# Reading a minibinder interface, change by change

The target is a protein from the PVC group of bacteria that contains a calcium/calmodulin-dependent protein kinase II association domain.

Target sequence: MVSRLMLRLILLLPVASADERIEELNTYWAEVSRAVKAGDFEGYKATCHPDGVLISGKKKTSYLLAKALEIWKPGIDATKAGKVEAAVDFRFSKRWGDPKTAHEIGMFRYQHVDEKGVAKTEYIHLEALLVKKGRWLILMENQKSSGTKEEWERLKK

Starting minibinder, 66 residues: MTEEEERDFIIRVLRLVADAKDEGVVKEASRQANELYELIKNGIITTVEEGEKFVEEVEEYVKEND

Backbone model:
Amino acid sequence: MVSRLMLRLILLLPVASADERIEELNTYWAEVSRAVKAGDFEGYKATCHPDGVLISGKKKTSYLLAKALEIWKPGIDATKAGKVEAAVDFRFSKRWGDPKTAHEIGMFRYQHVDEKGVAKTEYIHLEALLVKKGRWLILMENQKSSGTKEEWERLKK
Amino acid sequence: MTEEEERDFIIRVLRLVADAKDEGVVKEASRQANELYELIKNGIITTVEEGEKFVEEVEEYVKEND
């Protein structure tokens, strides 16, 4: 009697909670931030689903993340070589999902210093769809519109 | 549709992408997830009935091909 109850309790081990999903996704976005700052193209590519897409609401365009990676590679390599500096940070206002899916709305702040030392900062409204297949992968990145520093500061780190 | 209803439709298709095992099915389900998002954001799918029809078609595709 007791052994059957104990077996059923073991089979009912808890699945990942919302807190666990959020912690995993915070680690995911931290890896994206690391790869950008290091100029780690392969690390950045590894955060993307092979069938992922990039949408620019600003430019009204959509294409595969694989194509975007080809376009971005020279800039990422320049960061790795120390010719330029780049950094990206993420803050979210809405984060939905389950243990294997995520729908996240927020912003990123992109900082760049060119070869002449000229610094730029951009704030972009971001929407993301992600799936977990052994690891978290972005399936859709929508860079919706330009945002402001004030909007960014209102979001929690 | 409400924001919650839109989110729930998107999550249902994302779950199909996450759970599919066949690489070809993953690719097609991923395309369908991104299409659903675009159709909602561009105001082409605006009702629960339209959203349900889309998601049911993706569910049927995955069931038959995975």

The site is mostly a surface of strands. The binder's first helix runs from the target's Lys94 and Trp96 across Thr101, Leu129 and Val131, while its second helix meets Asp51, Ile55, Glu127 and Met140. Throughout, binder residues are numbered 46 or below, and target residues 49 or above.

Every structure and effect described here is computed, and none is measured. Each candidate is built on the running best and compared with it.

## Arginine in place of Ile10

The binder's Ile10 rests on the target's Leu129. With arginine here, computed binding holds level, and the change is not kept. Arg10 lies against His103 instead, perhaps trading one contact for another of similar value.

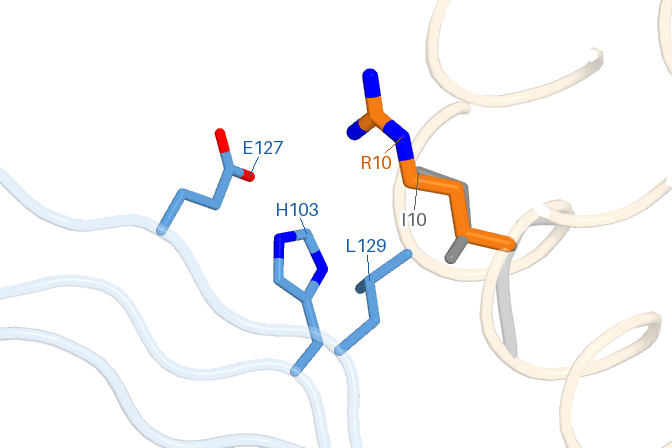
Arginine in place of Ile10 near His103, Glu127 and Leu129, with the old side chain gray, the new one orange and target residues blue. Here and below, any dashes link polar atoms that lie close in one sampled model; the text follows the consensus of the predictions, so the two can differ.

## Lysine in place of Arg7, arginine in place of Lys27

Arg7 leans on the target's Trp96, and Lys27 forms a salt bridge with Asp51. Computed binding probably goes down, so the pair is dropped. Both contacts survive, though Arg15 leaves Thr101, and neither change can be singled out.

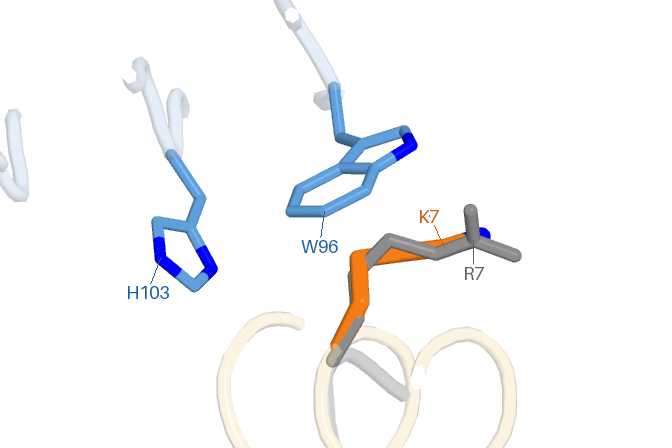
Lysine in place of Arg7, with the target's Trp96 and His103.

## Methionine in place of Arg15

Arg15 pairs with the target's Asp98 and touches Thr101. Computed binding goes down sharply, and the starting design stays. The complex can no longer be modelled with confidence. Neutral methionine cannot form the salt bridge, which may be an important anchor.

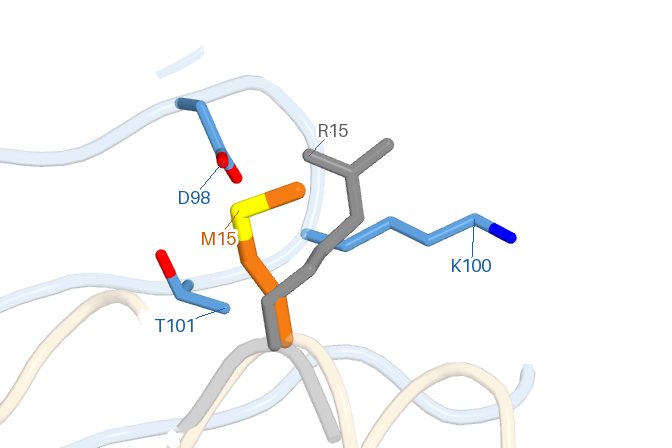
Methionine in place of Arg15, with the target's Asp98, Lys100 and Thr101.

## Leucine in place of Ile11

Ile11 only grazes the target between Gly97 and His103. Leucine makes computed binding go up, and this candidate becomes the running best. Leu11 settles against Gly97 and Ala102. Branching farther from the backbone, it may reach this surface more easily.

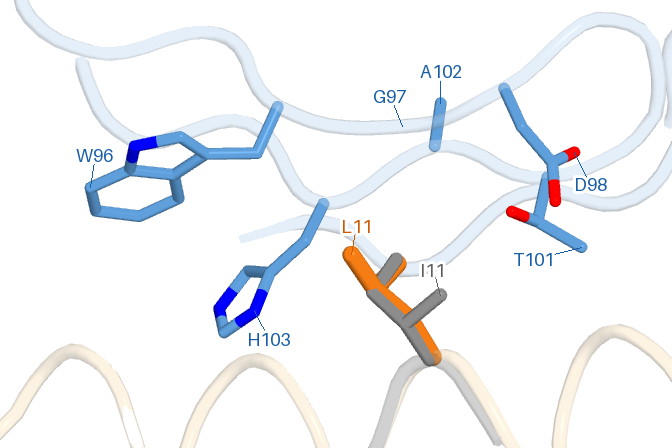
Leucine in place of Ile11, with the target's Gly97, Thr101, Ala102 and His103.

## Tryptophan in place of Ala18

Ala18 touches the target's Lys100 and Val131, and its backbone hydrogen-bonds to Lys133. Computed binding goes down steeply, and the change is discarded.

Trp18 gains a hydrogen bond to the Lys132 backbone, but Val131 loses contact with binder positions 17 and 18. The Asp19–Lys100 and Lys27–Asp51 salt bridges also break. In this design, the bulky ring seems to disturb the surrounding fit.

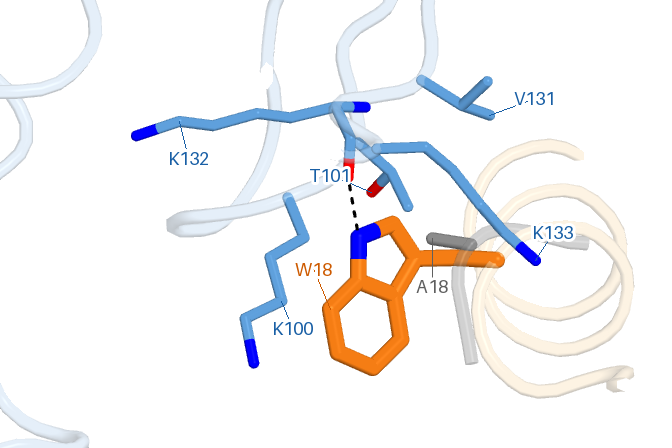
Tryptophan in place of Ala18, with the target's Lys100, Val131, Lys132 and Lys133.

## Serine in place of Arg7, alanine in place of Thr46

Arg7 lies on Trp96, while Thr46 sits in a binder loop with no lasting target contact. Computed binding goes up, and both changes join Leu11 in the running best.

Ser7 still touches Trp96 and adds a hydrogen bond to His103. Leu11 gains Thr101 and His103, although Ala18 loses its backbone bond to Lys133. A smaller side chain at position 7 may let the helix sit closer, but its effect is not separated from that of Ala46.

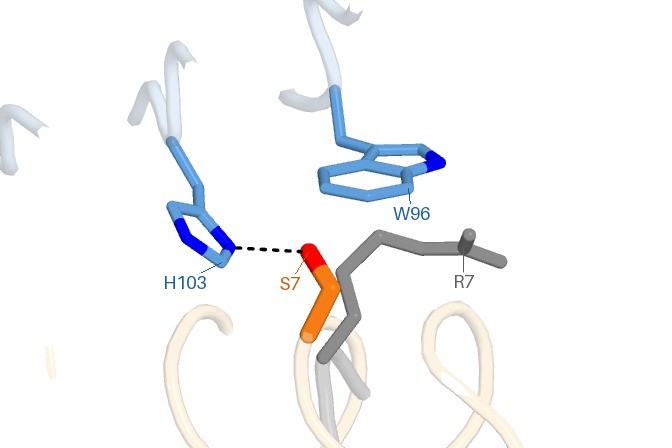
Serine in place of Arg7, with the target's Trp96 and His103.

## Tryptophan in place of Leu14, valine in place of Ala18

Leu14 nestles among the target's Thr101, Leu129 and Val131, and Ala18 meets Lys100 and Val131. Together the changes make computed binding go down, and neither is kept. Val18 retains alanine's partners, whereas Trp14 gives up leucine's for Leu139. Crowding is plausible, though either change could contribute.

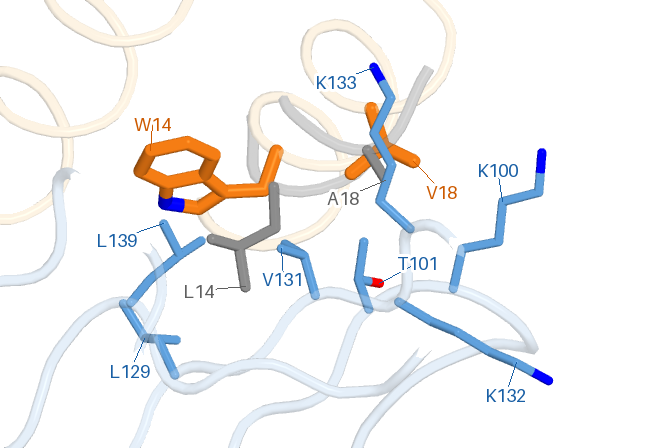
Tryptophan in place of Leu14 and valine in place of Ala18, with the target's Thr101, Leu129, Val131 and Leu139.

## Tryptophan in place of Ser7, isoleucine in place of Asn34

Ser7 contacts Trp96 and His103, and Asn34, on the second helix, contacts Val53 and Met140. Computed binding goes down, leaving the running best as it is. The binder adopts another pose, with Trp7 on Thr101, Val131 and Leu139, and Ile34 on His103, Glu127, Leu129 and Met140. The added hydrophobic bulk may suit the original arrangement poorly.

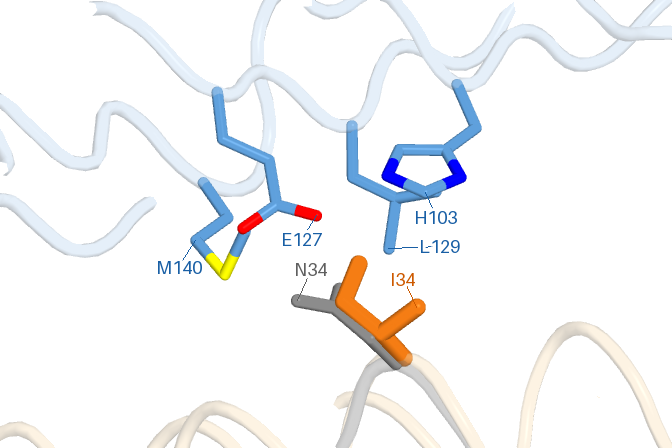
Isoleucine in place of Asn34, with the target's His103, Glu127, Leu129 and Met140 and the old binder laid onto the new pose.

## Threonine in place of Ser7, lysine in place of Glu35

Ser7 hydrogen-bonds to His103, while Glu35 has no regular target partner. Computed binding is essentially unchanged, and the pair is not adopted. Threonine, also small and bearing a hydroxyl, preserves the bond, which probably explains the tolerance. Lys35 likewise finds no partner.

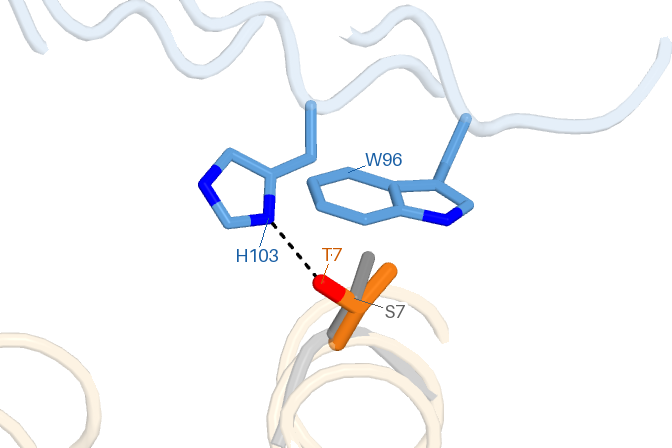
Threonine in place of Ser7, with the target's Trp96 and His103.

## Histidine in place of Leu11

Leu11 now touches Trp96, Gly97, Thr101, Ala102 and His103. Computed binding hardly moves, so leucine stays. His11 covers the same patch and hydrogen-bonds to Thr101, while Ser7 loses its packing against His103. The patch apparently accepts a polar ring too.

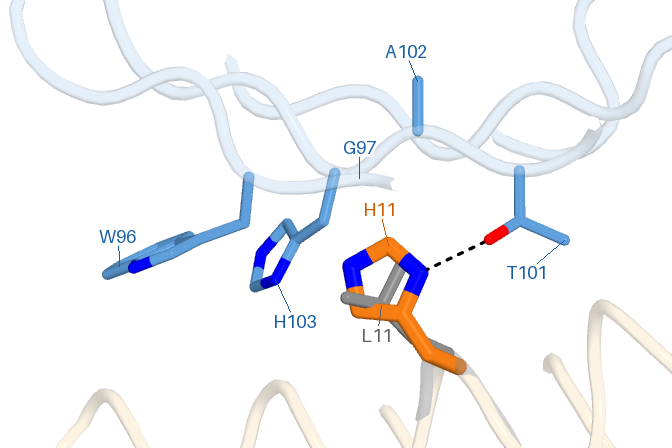
Histidine in place of Leu11, with the target's Trp96, Gly97, Thr101, Ala102 and His103.

## Leucine in place of Ser7

Ser7 sits against Trp96 and offers its hydroxyl to His103. With leucine, computed binding goes down, and serine is retained. Leu7 touches both residues but cannot make the hydrogen bond, and the Glu3–Trp96 and Leu11–His103 contacts disappear. This single change suggests that small size, a hydroxyl or both matter here.

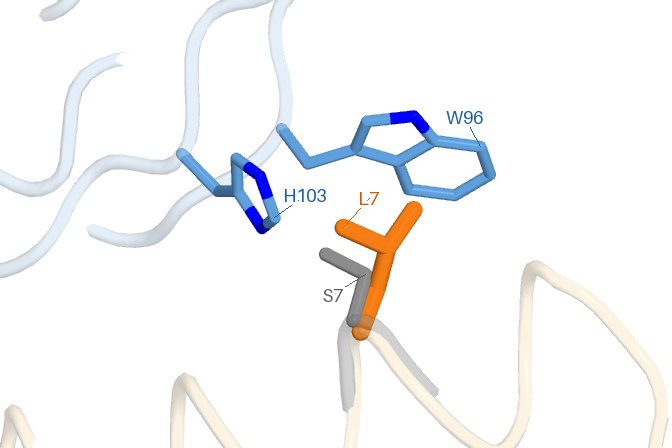
Leucine in place of Ser7, with the target's Trp96 and His103.

## Threonine in place of Tyr37

Tyr37 spreads over the target's Ile55, Leu129 and Met140 and hydrogen-bonds to Glu127 and Asn142. Computed binding stays about level, and the change is not taken forward. Thr37 merely brushes Glu127 and Leu129. The contacts do not explain why so large a loss costs so little.

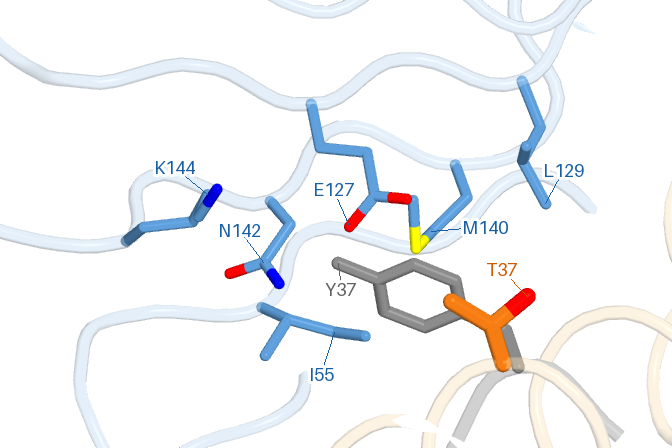
Threonine in place of Tyr37, with the target's Ile55, Glu127, Leu129, Met140 and Asn142.

## Leucine in place of Ser7, tyrosine in place of Arg15

Ser7 bonds to His103, and Arg15 pairs with Asp98. Computed binding goes down a long way, and the candidate is set aside. Both polar links vanish, though Tyr15 still touches Thr101. Leu7 alone costs less, so the result again points to the salt bridge.

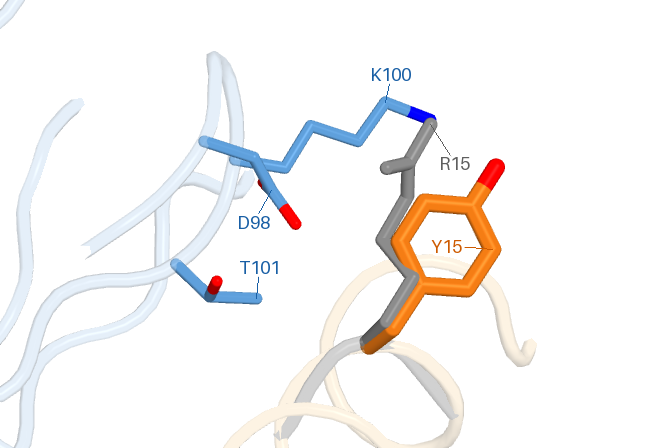
Tyrosine in place of Arg15, with the target's Asp98, Lys100 and Thr101.

## Tryptophan in place of Ala18, alongside Ser7 and Ala46

In the running best, Ala18 still touches Lys100 and Val131. Computed binding is about the same with tryptophan, and alanine stays.

Trp18 again bonds to the Lys132 backbone and leaves Val131, but this time the Asp19 and Lys27 salt bridges survive. That may explain the milder result: the cost of a change can depend on the rest of the binder.

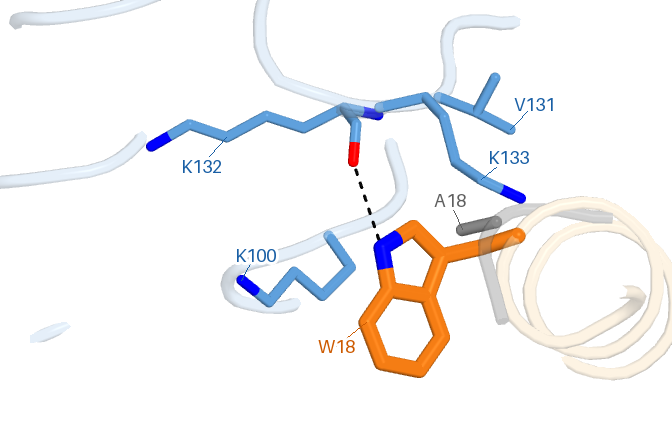
Tryptophan in place of Ala18, with the target's Lys100, Val131, Lys132 and Lys133.

## Methionine in place of Glu3, aspartate in place of Glu38

Glu3 pairs with the target's Lys94 and touches Trp96, while Glu38 rests on Ile55. There is little difference in computed binding, and neither change is kept. Met3 retains only Trp96, and the shorter Asp38 loses steady contact. The lost interactions appear dispensable.

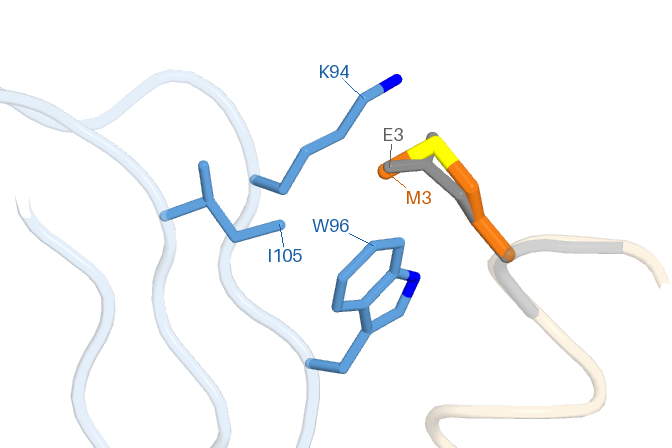
Methionine in place of Glu3, with the target's Lys94, Trp96 and Ile105.

## Tyrosine in place of Glu3, arginine in place of Tyr37

Glu3 meets Lys94 and Trp96, and Tyr37 covers the patch around Glu127. Computed binding goes down, so the running best stands. The binder shifts to a different pose, with Tyr3 near Ile55 and bonded to Asn142, and Arg37 bonded to Ser62. Both positions have tolerated other replacements, so lost contacts alone are an unlikely explanation.

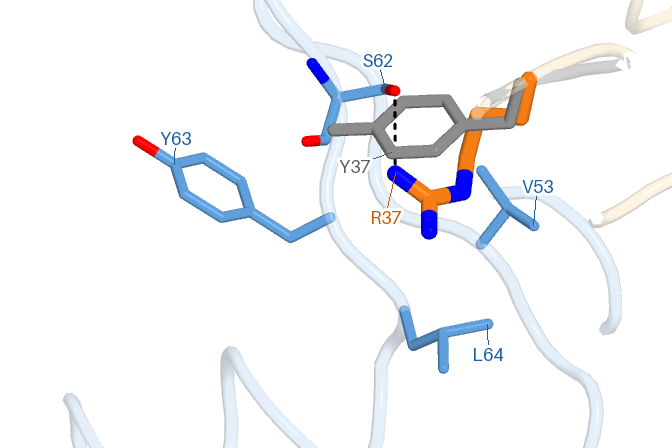
Arginine in place of Tyr37, with the target's Val53, Ser62 and Tyr63 and the old binder laid onto the new pose.

## Isoleucine in place of both Leu11 and Val26

Leu11 spans the patch from Trp96 to His103, while Val26 scarcely reaches His49, Asp51 and Lys133. Computed binding remains much the same, and the pair is not adopted. Ile11 keeps only Thr101 and Ala102, and Ile26 stays marginal. Leucine's earlier advantage may depend on its surroundings, or Ile26 may offset its loss.

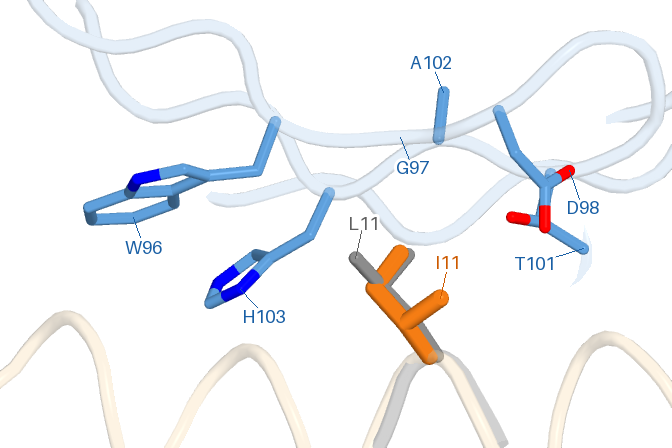
Isoleucine in place of Leu11, with the target's Trp96, Gly97, Thr101, Ala102 and His103.

## The overall best

The best design has serine in place of Arg7, leucine in place of Ile11 and alanine in place of Thr46. Its computed binding is far above that of the start, and its interface is predicted with confidence.

Final sequence: MTEEEESDFILRVLRLVADAKDEGVVKEASRQANELYELIKNGIIATVEEGEKFVEEVEEYVKEND

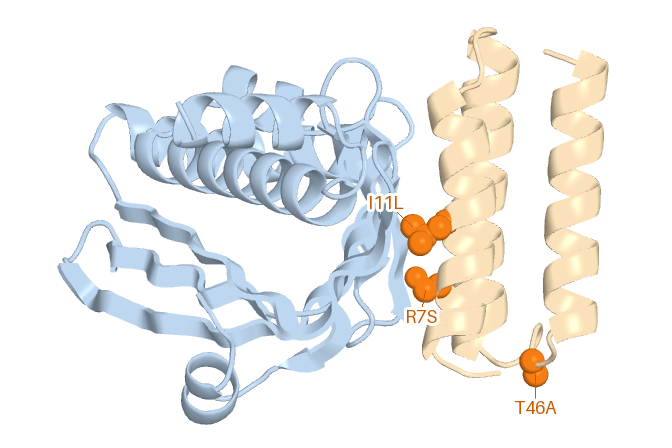
The final complex, with the target pale blue, the binder pale orange and the side chains that differ from the start as orange spheres.

## What this target wants

The predictions point chiefly to the binder's first helix. They favor arginine at position 15, facing the target's Asp98, and a small hydroxyl-bearing residue at 7, serine or threonine, beside Trp96 and His103. At 11 they favor leucine or histidine against Gly97 and Ala102, although isoleucine's disadvantage is inconsistent. Leucine at 14 and alanine at 18 remain the safer choices over Val131.

The second helix supplies salt bridges from Lys27 to Asp51 and from Lys41 to Glu127, whose individual worth is not isolated. Tyr37 looks important, yet threonine is tolerated there, and positions 3, 10 and 38 also allow some variation.

The predictions argue against neutral replacements for Arg15 and bulky hydrophobic residues at 7. They also advise caution with tryptophan at 14 or 18, and with combinations that move the binder out of its pose.